# Fitting a minibinder to a glycosyl hydrolase family 36 domain protein

The surface this binder covers has three parts: a short helix, the strand leading into it, and a neighbouring loop. It belongs to a glycosyl hydrolase family 36 C-terminal domain-containing protein from Bdelloidea, and the sequence used may be just one domain. All structures and binding outcomes here come from computation rather than measurement.

Target sequence: MMGKLGYDIVVSKLDEHELSFSQESLRIYNRIKHIIWYGDLFRLVSPYRSGSDIASLMYVNENQSQAIWFTYLINNRYRAGSNRPILLKGLDPTKTYKIQEINIYPDTNNSTIINENNISGDYLLTCGFNPMVDDKRKSVVIELTEQSS

Starting binder, 66 residues: SRERIERALNYMAREIKKVNPQVGKVLSEMSDRSLEMYDNGELSEDDLYKLTAYFQKLYFIYVVNQ

In silico complex, binder last:
């Protein structure tokens, strides 16, 4: 067992929805699961002992060409001021990334609204990115993939 | 935090300046003034985050999506 907080959160969410996975969600999960299982884990926002209404973590593969970034709304009392950018970690500042929201949980949302190209790693490490979590988007999963510059 | 916001604002203004010096200069001046106003208690931290959101829109226009 990995024992990592982020892995436990991801696995628990998958178990809750295992029987309702669509064929498309299974294809996406099978494509990315290697990064989750063997990648380096970075905790971005802790779900425990913070004042935070959000949990966020990401897995980055060894050569930093791929990452999977998870953000969850964990407190129903969250009264949203604006969502703020979350600083990413573990990326290569010299690489350029495509950022694409993916749907790997069958009931999390039916709309994937984040799809950006050409974002540098140093921008993501310095300025962060807003995953746009709110009451209607309680679980957001984002794939980062290295692009040619 | 104030330091993280300053770094983000400075990063975006600097990168925009590389492709549009006039816009980048205006953003640098706006950043300096806004941080001064925050330090004087005239702006809140939330106001600074709204400014970063504005800078990010311009960063995507001039740097990412050019």
């Amino acid at each position: 067992m990995m024992g990592k907080l982020g892995y436990d959160i991801v696995v628990s969410k998958l178990d809750e929805h295992e029987l309702s996975f669509s064929q498309e969600s299974l294809r996406i999960y099978n494509r990315i699961k290697h990064i989750i299982w063997y990648g380096d884990l970075f905790r971005l926002v802790s779900p425990y002992r913070s004042g935070s209404d959000i949990a966020s973590l990401m897995y980055v593969n060894e050569n930093q060409s791929q990452a999977i970034w998870f953000t969850y709304l964990i407190n129903n009392r969250y009264r949203a001021g604006s969502n703020r950018p979350i600083l990413l970690k573990g990326l290569d500042p010299t690489k350029t990334y495509k950022i694409q929201e993916i749907n790997i949980y069958p009931d999390t949302n039916n709309s994937t609204i984040i799809n950006e190209n050409n974002i540098s790693g140093d921008y993501l490490l310095t300025c962060g990115f807003n995953p746009m979590v709110d009451d209607k988007r309680k679980s957001v999963v984002i794939e980062l993939t290295e692009q040619s510059s | 935090s104030r330091e993280r916001i300053e770094r983000a604002l400075n990063y975006m203004a600097r990168e925009i300046k590389k492709v549009n010096p006039q816009v980048g200069k205006v953003l640098s001046e706006m950043s300096d003034r806004s941080l001064e106003m925050y330090d004087n208690g005239e702006l809140s931290e939330d106001d600074l985050y709204k400014l970063t959101a504005y800078f990010q829109k311009l960063y995507f226009i001039y740097v990412v999506n050019q």

On the target, the helix presents Asp122, Tyr123, Thr126 and Cys127, the strand runs from Glu116 to Ser120, and the loop carries Asn83, Arg84, Pro85 and Leu87. The binder faces them with its first and third helices. Each trial makes substitutions in the current lead, the best design so far, and is judged against it.

## The target's loop

Trial 1 combines p.Arg4Lys, p.Arg7Gln, p.Glu45Ala and p.Tyr49Phe, and what they produce is much weaker predicted binding. In the starting binder, Arg4 rests on the target's Leu87 and Tyr49 on its Arg84, while Arg7 and Glu45 only graze target Thr126 and Arg84. The variant cannot be placed reliably on the target, so there are no new contacts to compare and no single substitution to blame. The starting design stays.

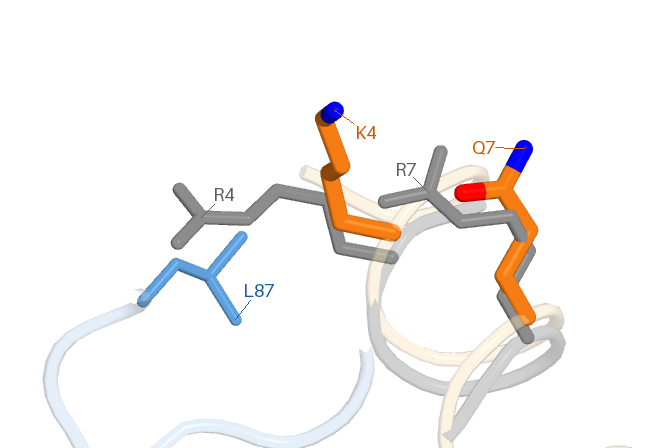
The binder's p.Arg4Lys and p.Arg7Gln near target Leu87, with old side chains in gray, new ones in orange and target residues in blue. Here and below, any dashes link polar atoms that lie close in one sampled model; the text goes by what most predictions agree on, which may be fewer bonds.

In trial 2, p.Asn40Lys and p.Tyr49Trp yield a binder predicted to hold the target more tightly. Position 40, in the second helix, makes no lasting target contact in either form. On the third helix, Tyr49 lies against target Arg84, whereas Trp49 covers Pro85 too. A broad indole suits both the flat end of an arginine and a proline ring, so it is the likelier contributor, though it is not tested alone. Both substitutions enter the current lead.

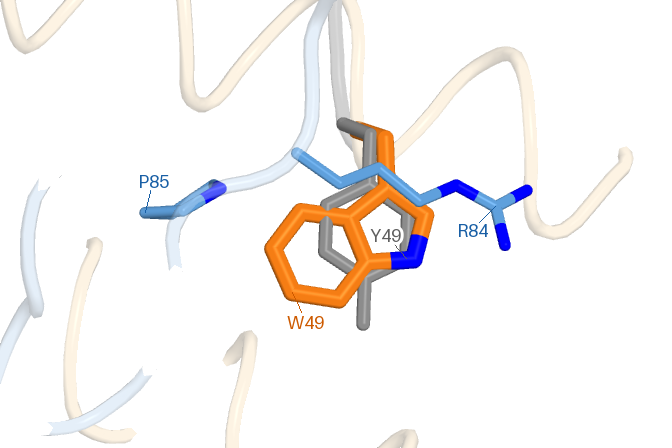
The binder's p.Tyr49Trp beside target Arg84 and Pro85.

Predicted affinity after trial 3's p.Arg4Ile, p.Asn10Ser, p.Lys40Asn and p.Phe60Pro: sharply reduced. The current lead's Arg4 touches target Leu87 and hydrogen-bonds to the Pro85 backbone, but Ile4 only brushes Leu87. Positions 10 and 40 stay out of the interface. Phe60 sits against target Glu116, Ile119 and Tyr123, and Pro60 gives up all of this. Proline also lacks the backbone hydrogen a helix needs, making it the main suspect. New contacts from the binder's Gln56 to target Pro85, Tyr123 and Cys127 do not rescue the variant, which is dropped.

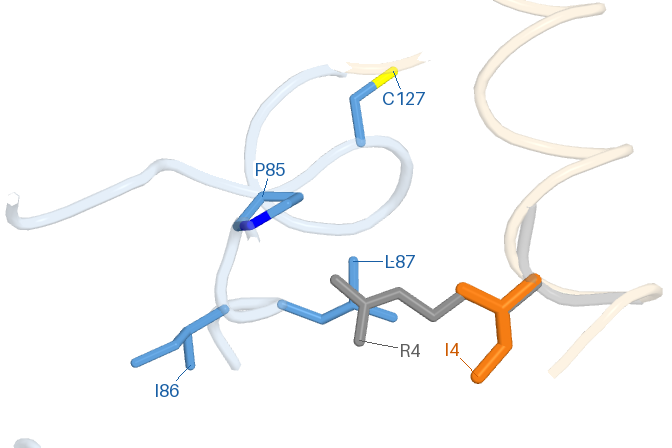
The binder's p.Arg4Ile with target Pro85, Ile86, Leu87 and Cys127.

## Behind the binding face

What p.Glu29Lys and p.Tyr38Phe produce in trial 4 is much tighter predicted binding. Both sit in the binder's second helix, and neither has a steady contact with the target before or after, so the contacts do not explain the gain. Reversing a charge and removing a hydroxyl might help the helices settle together, but that is conjecture. Both are carried forward.

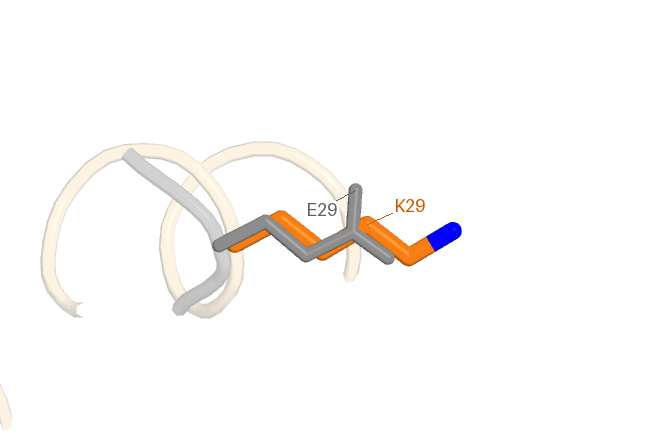
The binder's p.Glu29Lys, with no target residue close enough to draw.

## Along the target's helix and strand

Trial 5 applies p.Arg4Ile, p.Asn20Asp, p.Thr52Val and p.Phe60Met, and yields a tighter binder in the prediction. Ile4 again gives up the backbone bond to target Pro85 and most of the contact with Leu87, so those appear dispensable. Position 20, in a loop, remains clear of the target.

The gains are on the third helix. Thr52 has no steady partner, but valine, with a methyl in place of the hydroxyl, settles on the target's nonpolar Pro85. Flexible Met60 lets go of target Glu116 while keeping Ile119 and Tyr123. Between them, the unchanged Gln56 now meets Pro85 and hydrogen-bonds to the backbone of target Cys127 and Gly128. This closer fit plausibly explains the result, although the credit cannot be divided. All four substitutions join the current lead.

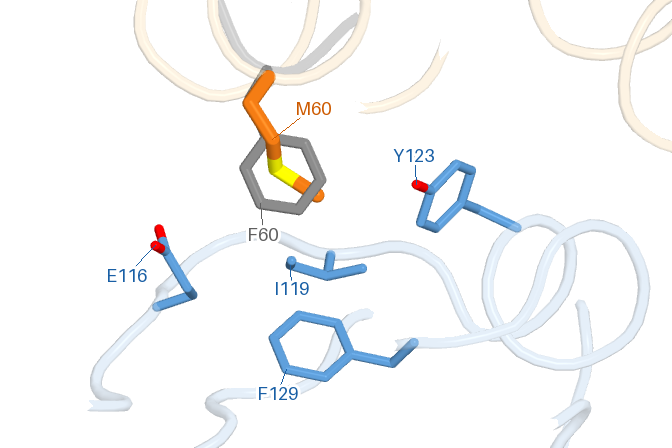
The binder's p.Phe60Met among target Glu116, Ile119, Tyr123 and Phe129.

Predicted affinity after p.Ile4Leu, p.Arg7Tyr, p.Ala8Ser and p.Val64Phe in trial 6: greatly reduced. The binder's Ile4 and Arg7 are marginal contacts, whereas Ala8 sits on target Cys127 and Val64 on target Ile119. Serine adds polarity to one nonpolar contact and phenylalanine adds bulk to the other. Either could hurt, but no trustworthy bound arrangement emerges to show it. The current lead is kept.

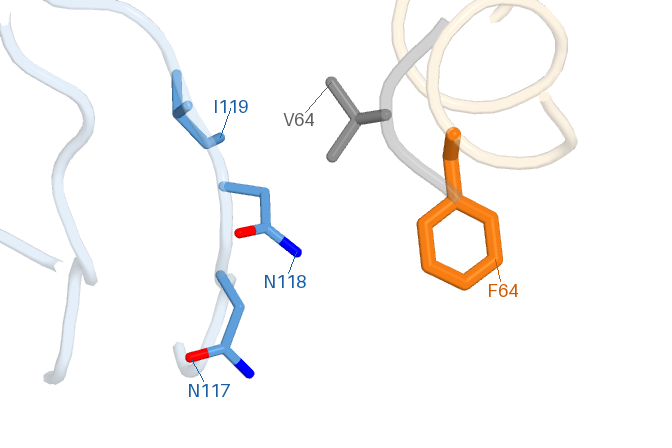
The binder's p.Val64Phe, laid onto the earlier design's pose, near target Asn117, Asn118 and Ile119.

What trial 7's p.Ala8Asp and p.Gln56Trp produce is far weaker predicted binding. Aspartate puts a charge where the binder's Ala8 meets target Cys127. Tryptophan replaces the slim amide of Gln56, which hydrogen-bonds to target Tyr123 and the Cys127 and Gly128 backbone, with a large ring unlikely to do the same. The variant's position on the target is uncertain, so these remain inferences, and neither substitution is kept.

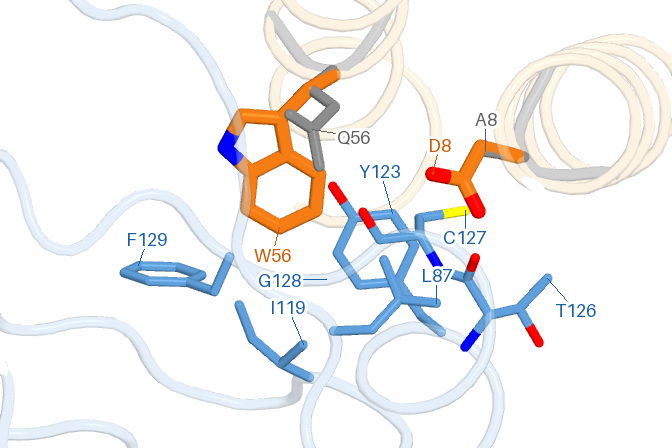
The binder's p.Gln56Trp and p.Ala8Asp, laid onto the earlier design's pose, around target Tyr123, Cys127 and Gly128.

In trial 8, p.Tyr11Phe, p.Asp46Ser, p.Tyr59Lys and p.Val64Leu yield a much looser modelled binder. The binder's Tyr11 lies across target Asp122, Tyr123, Thr126 and Cys127, hydrogen-bonding to Ser120 and the Tyr123 backbone. Phenylalanine lacks its hydroxyl. Serine cannot keep Asp46's salt bridge to target Arg84, lysine removes the Tyr59 ring from target Tyr123, and leucine reshapes the contact with target Ile119. With no dependable model of the complex, these possible costs cannot be separated. The current lead stands.

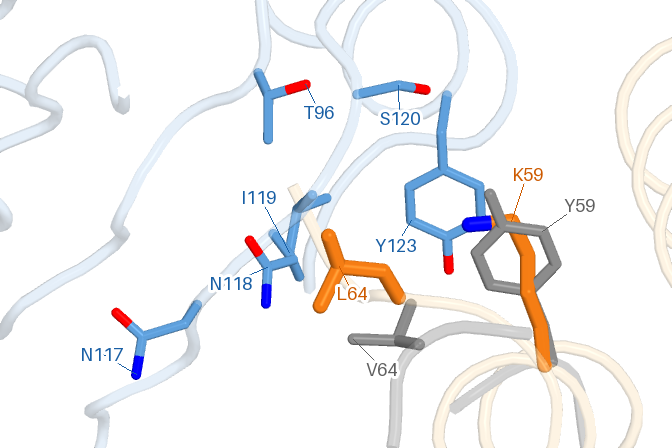
The binder's p.Val64Leu and p.Tyr59Lys, laid onto the earlier design's pose, near target Asn118, Ile119, Ser120 and Tyr123.

## Back at the loop

Predicted affinity after trial 9's p.Trp49Glu and p.Ala53Gly: much lower. Glu49 still lies against target Arg84 and gains a salt bridge with it, but leaves Pro85 uncovered. Gly53 loses alanine's faint touch on target Asn83 and may loosen the helix. The binder's Val64 picks up target Asn118, while Gln56 loses its bond to the Gly128 backbone. An exposed salt bridge competes with water and may be a poor trade for a broad ring, though the glycine could share the blame. Both are discarded.

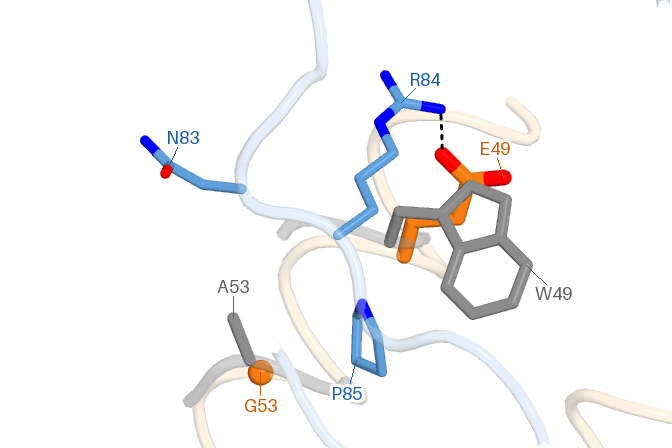
The binder's p.Trp49Glu and p.Ala53Gly facing target Asn83, Arg84 and Pro85.

## Around the target's Tyr123 and Cys127

What p.Tyr11Phe and p.Met12Gln produce in trial 10 is a large drop in predicted binding. Phe11 covers the same target residues as tyrosine but loses the hydrogen bonds to Ser120 and the Tyr123 backbone. Gln12 keeps methionine's contacts with target Tyr123 and Cys127 and adds a hydrogen bond to Tyr123, while the binder's Met60 reaches target Phe129. With packing preserved, the missing hydroxyl or a polar amide in a greasy spot is the likely cost. The variant is set aside.

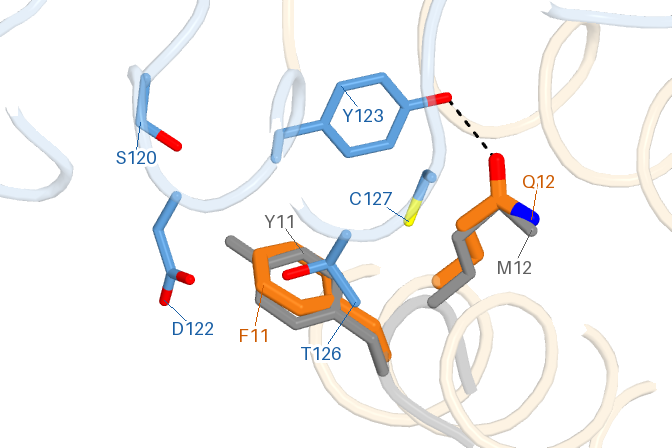
The binder's p.Tyr11Phe and p.Met12Gln against target Ser120, Asp122, Tyr123, Thr126 and Cys127.

Trial 11 brings p.Val52Leu, p.Tyr59Trp, p.Met60Ala and p.Val64Ser, which yield a binder expected to be far looser. Leucine and tryptophan enlarge the side chains facing target Pro85 and Tyr123. Alanine and serine shrink those covering target Ile119, probably stripping away much of its nonpolar cover. The prediction settles on no clear binding mode to confirm this, and the current lead remains.

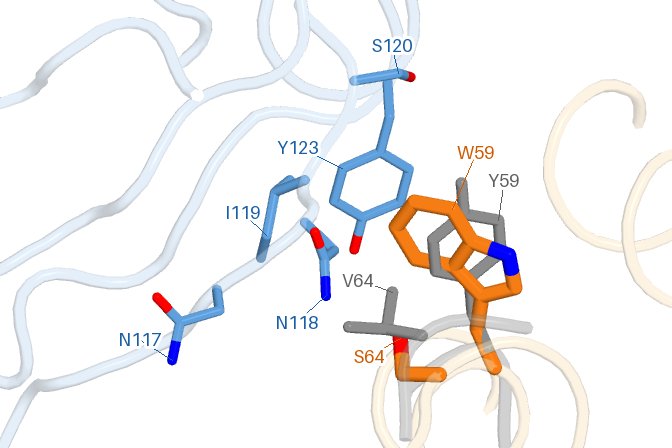
The binder's p.Tyr59Trp and p.Val64Ser, laid onto the earlier design's pose, near target Asn118, Ile119 and Tyr123.

Predicted affinity after p.Tyr11Gln and p.Ala53Ser in trial 12: steeply reduced. Glutamine can form hydrogen bonds but has no ring to spread over the target's helix. Since Ala53 only skims target Asn83, position 11 is the likelier cause, although the new complex is too uncertain to inspect. Neither substitution is retained.

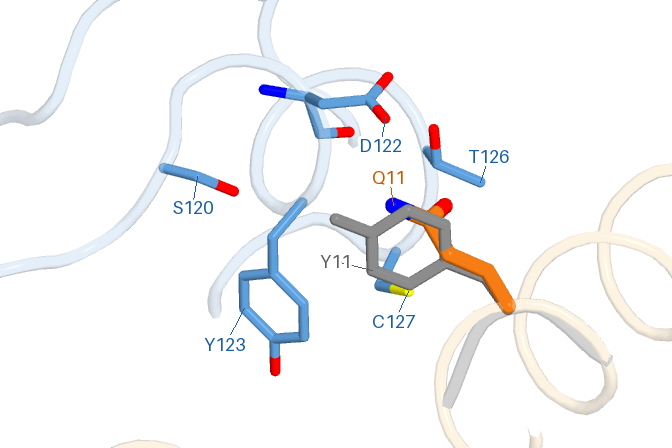
The binder's p.Tyr11Gln, laid onto the earlier design's pose, by target Ser120, Asp122, Tyr123, Thr126 and Cys127.

What trial 13's p.Tyr11Ile and p.Gln56Glu produce is much weaker computed binding. Isoleucine has neither tyrosine's reach nor its hydroxyl. Glutamate has glutamine's shape, but it is charged and cannot donate hydrogen bonds, a probable mismatch with the backbone carbonyls around target Cys127 and Gly128. No credible placement is found, and the current lead is unchanged.

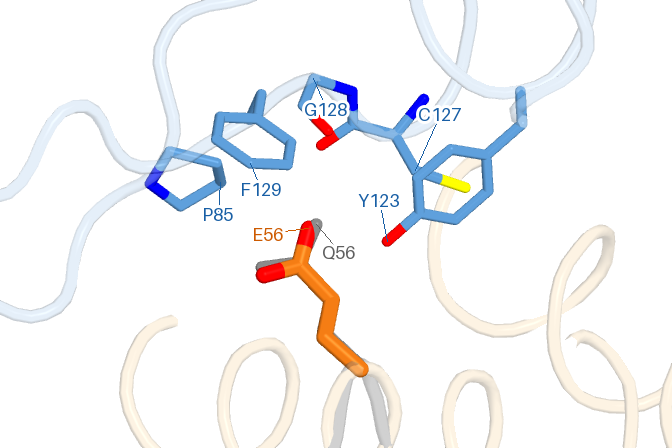
The binder's p.Gln56Glu, laid onto the earlier design's pose, among target Pro85, Tyr123, Cys127, Gly128 and Phe129.

In trial 14, p.Tyr11Trp and p.Glu45Trp yield a far looser binder in the prediction. Trp11 keeps the packing along the target's helix and hydrogen-bonds to Asp122, but loses the bonds to Ser120 and the Tyr123 backbone. Trp45 gives up glutamate's glancing contact with target Arg84. As with phenylalanine, a ring at position 11 seems insufficient without tyrosine's particular bonds, though Trp45 may also cost something. The pair is dropped.

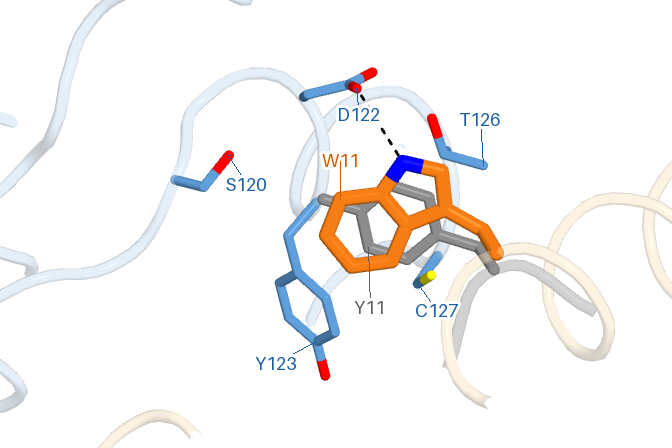
The binder's p.Tyr11Trp against target Ser120, Asp122, Tyr123, Thr126 and Cys127.

Predicted affinity after trial 15's p.Ile4Tyr, p.Tyr11Ile, p.Met12Tyr and p.Gln56Leu: greatly reduced. The side-chain hydrogen bonds of both Tyr11 and Gln56 become impossible. Rigid rings also replace the binder's Met12, against target Tyr123 and Cys127, and Ile4, near target Leu87. The lost bonds are a plausible cause, but the variant has no reliable docked structure. It goes no further.

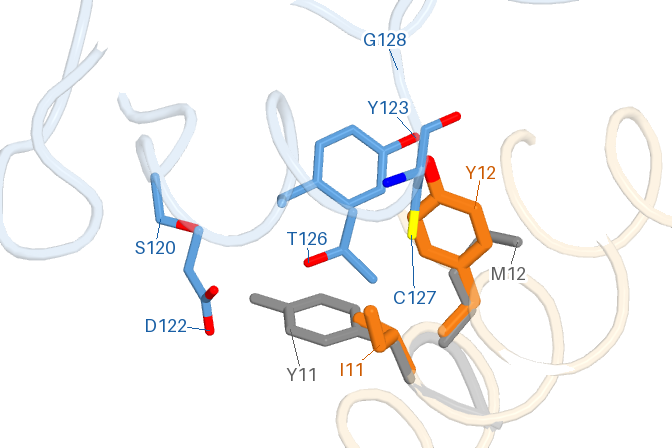
The binder's p.Tyr11Ile and p.Met12Tyr, laid onto the earlier design's pose, near target Ser120, Tyr123 and Cys127.

What p.Val52Phe and p.Ala53Gln produce in trial 16 is weaker predicted binding. Phe52 keeps target Pro85 and reaches Cys127, while Gln53, like alanine, hardly meets target Asn83. However, the binder's Gln56 loses Pro85 and its backbone bonds to Cys127 and Gly128, suggesting that the added bulk displaces it. The binder's Val64 gains target Asn118, but its Glu15 comes close to the like-charged target Asp122. The current lead stays.

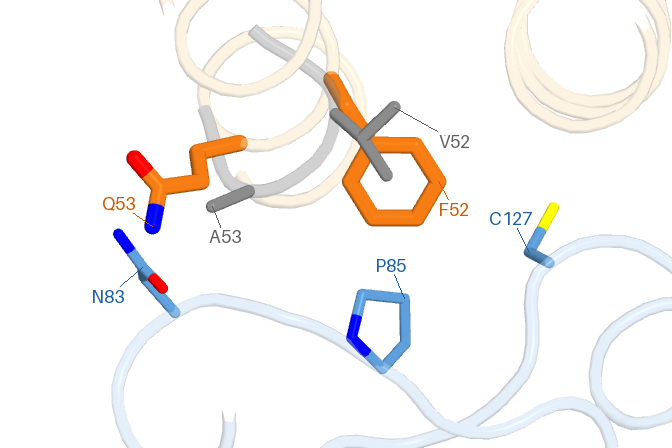
The binder's p.Val52Phe and p.Ala53Gln near target Asn83, Pro85 and Cys127.

## The whole interface

The best design overall comes from trial 5. It carries p.Arg4Ile, p.Asn20Asp, p.Glu29Lys, p.Tyr38Phe, p.Asn40Lys, p.Tyr49Trp, p.Thr52Val and p.Phe60Met. It is predicted to bind far better than the starting design, and its interface is modelled with confidence.

Final binder: SREIIERALNYMAREIKKVDPQVGKVLSKMSDRSLEMFDKGELSEDDLWKLVAYFQKLYMIYVVNQ

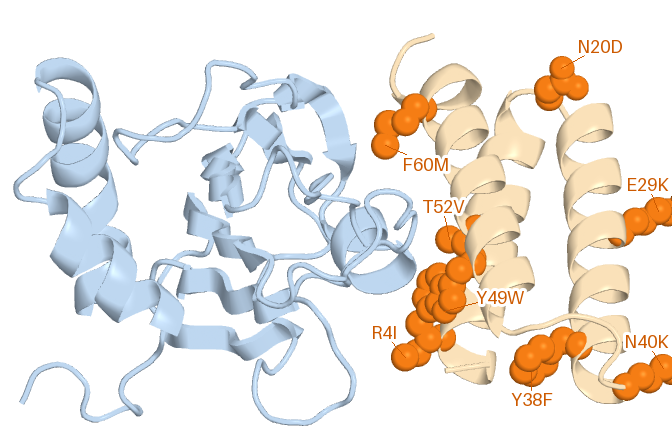
The whole final complex, with the target in pale blue, the binder in pale orange and side chains that differ from the start as orange spheres.

Because every trial changes several residues, preferences at single positions are inferences. On the target's helix, the predictions favor binder Tyr11, which combines broad packing with hydrogen bonds to Ser120 and the Tyr123 backbone. Every variant replacing it is predicted to bind much worse. Beside it, they favor a small nonpolar Ala8 and a flexible Met12 over target Cys127, and a neutral Gln56 bonding to target Tyr123 and the Cys127 and Gly128 backbone.

At the target's loop, they favor a broad ring such as Trp49 across Arg84 and Pro85, a compact Val52 on Pro85, and an acidic Asp46 paired with Arg84. Toward the strand, they favor Tyr59, Met60 and Val64 as cover for target Tyr123 and Ile119. Binder position 4 appears to need no arginine, and the second helix can matter without touching the target.

The predictions argue against proline or glycine in the third helix, polar replacements at the nonpolar contacts, and extra bulk or charge at or around Gln56, even when such changes bring a new contact of their own.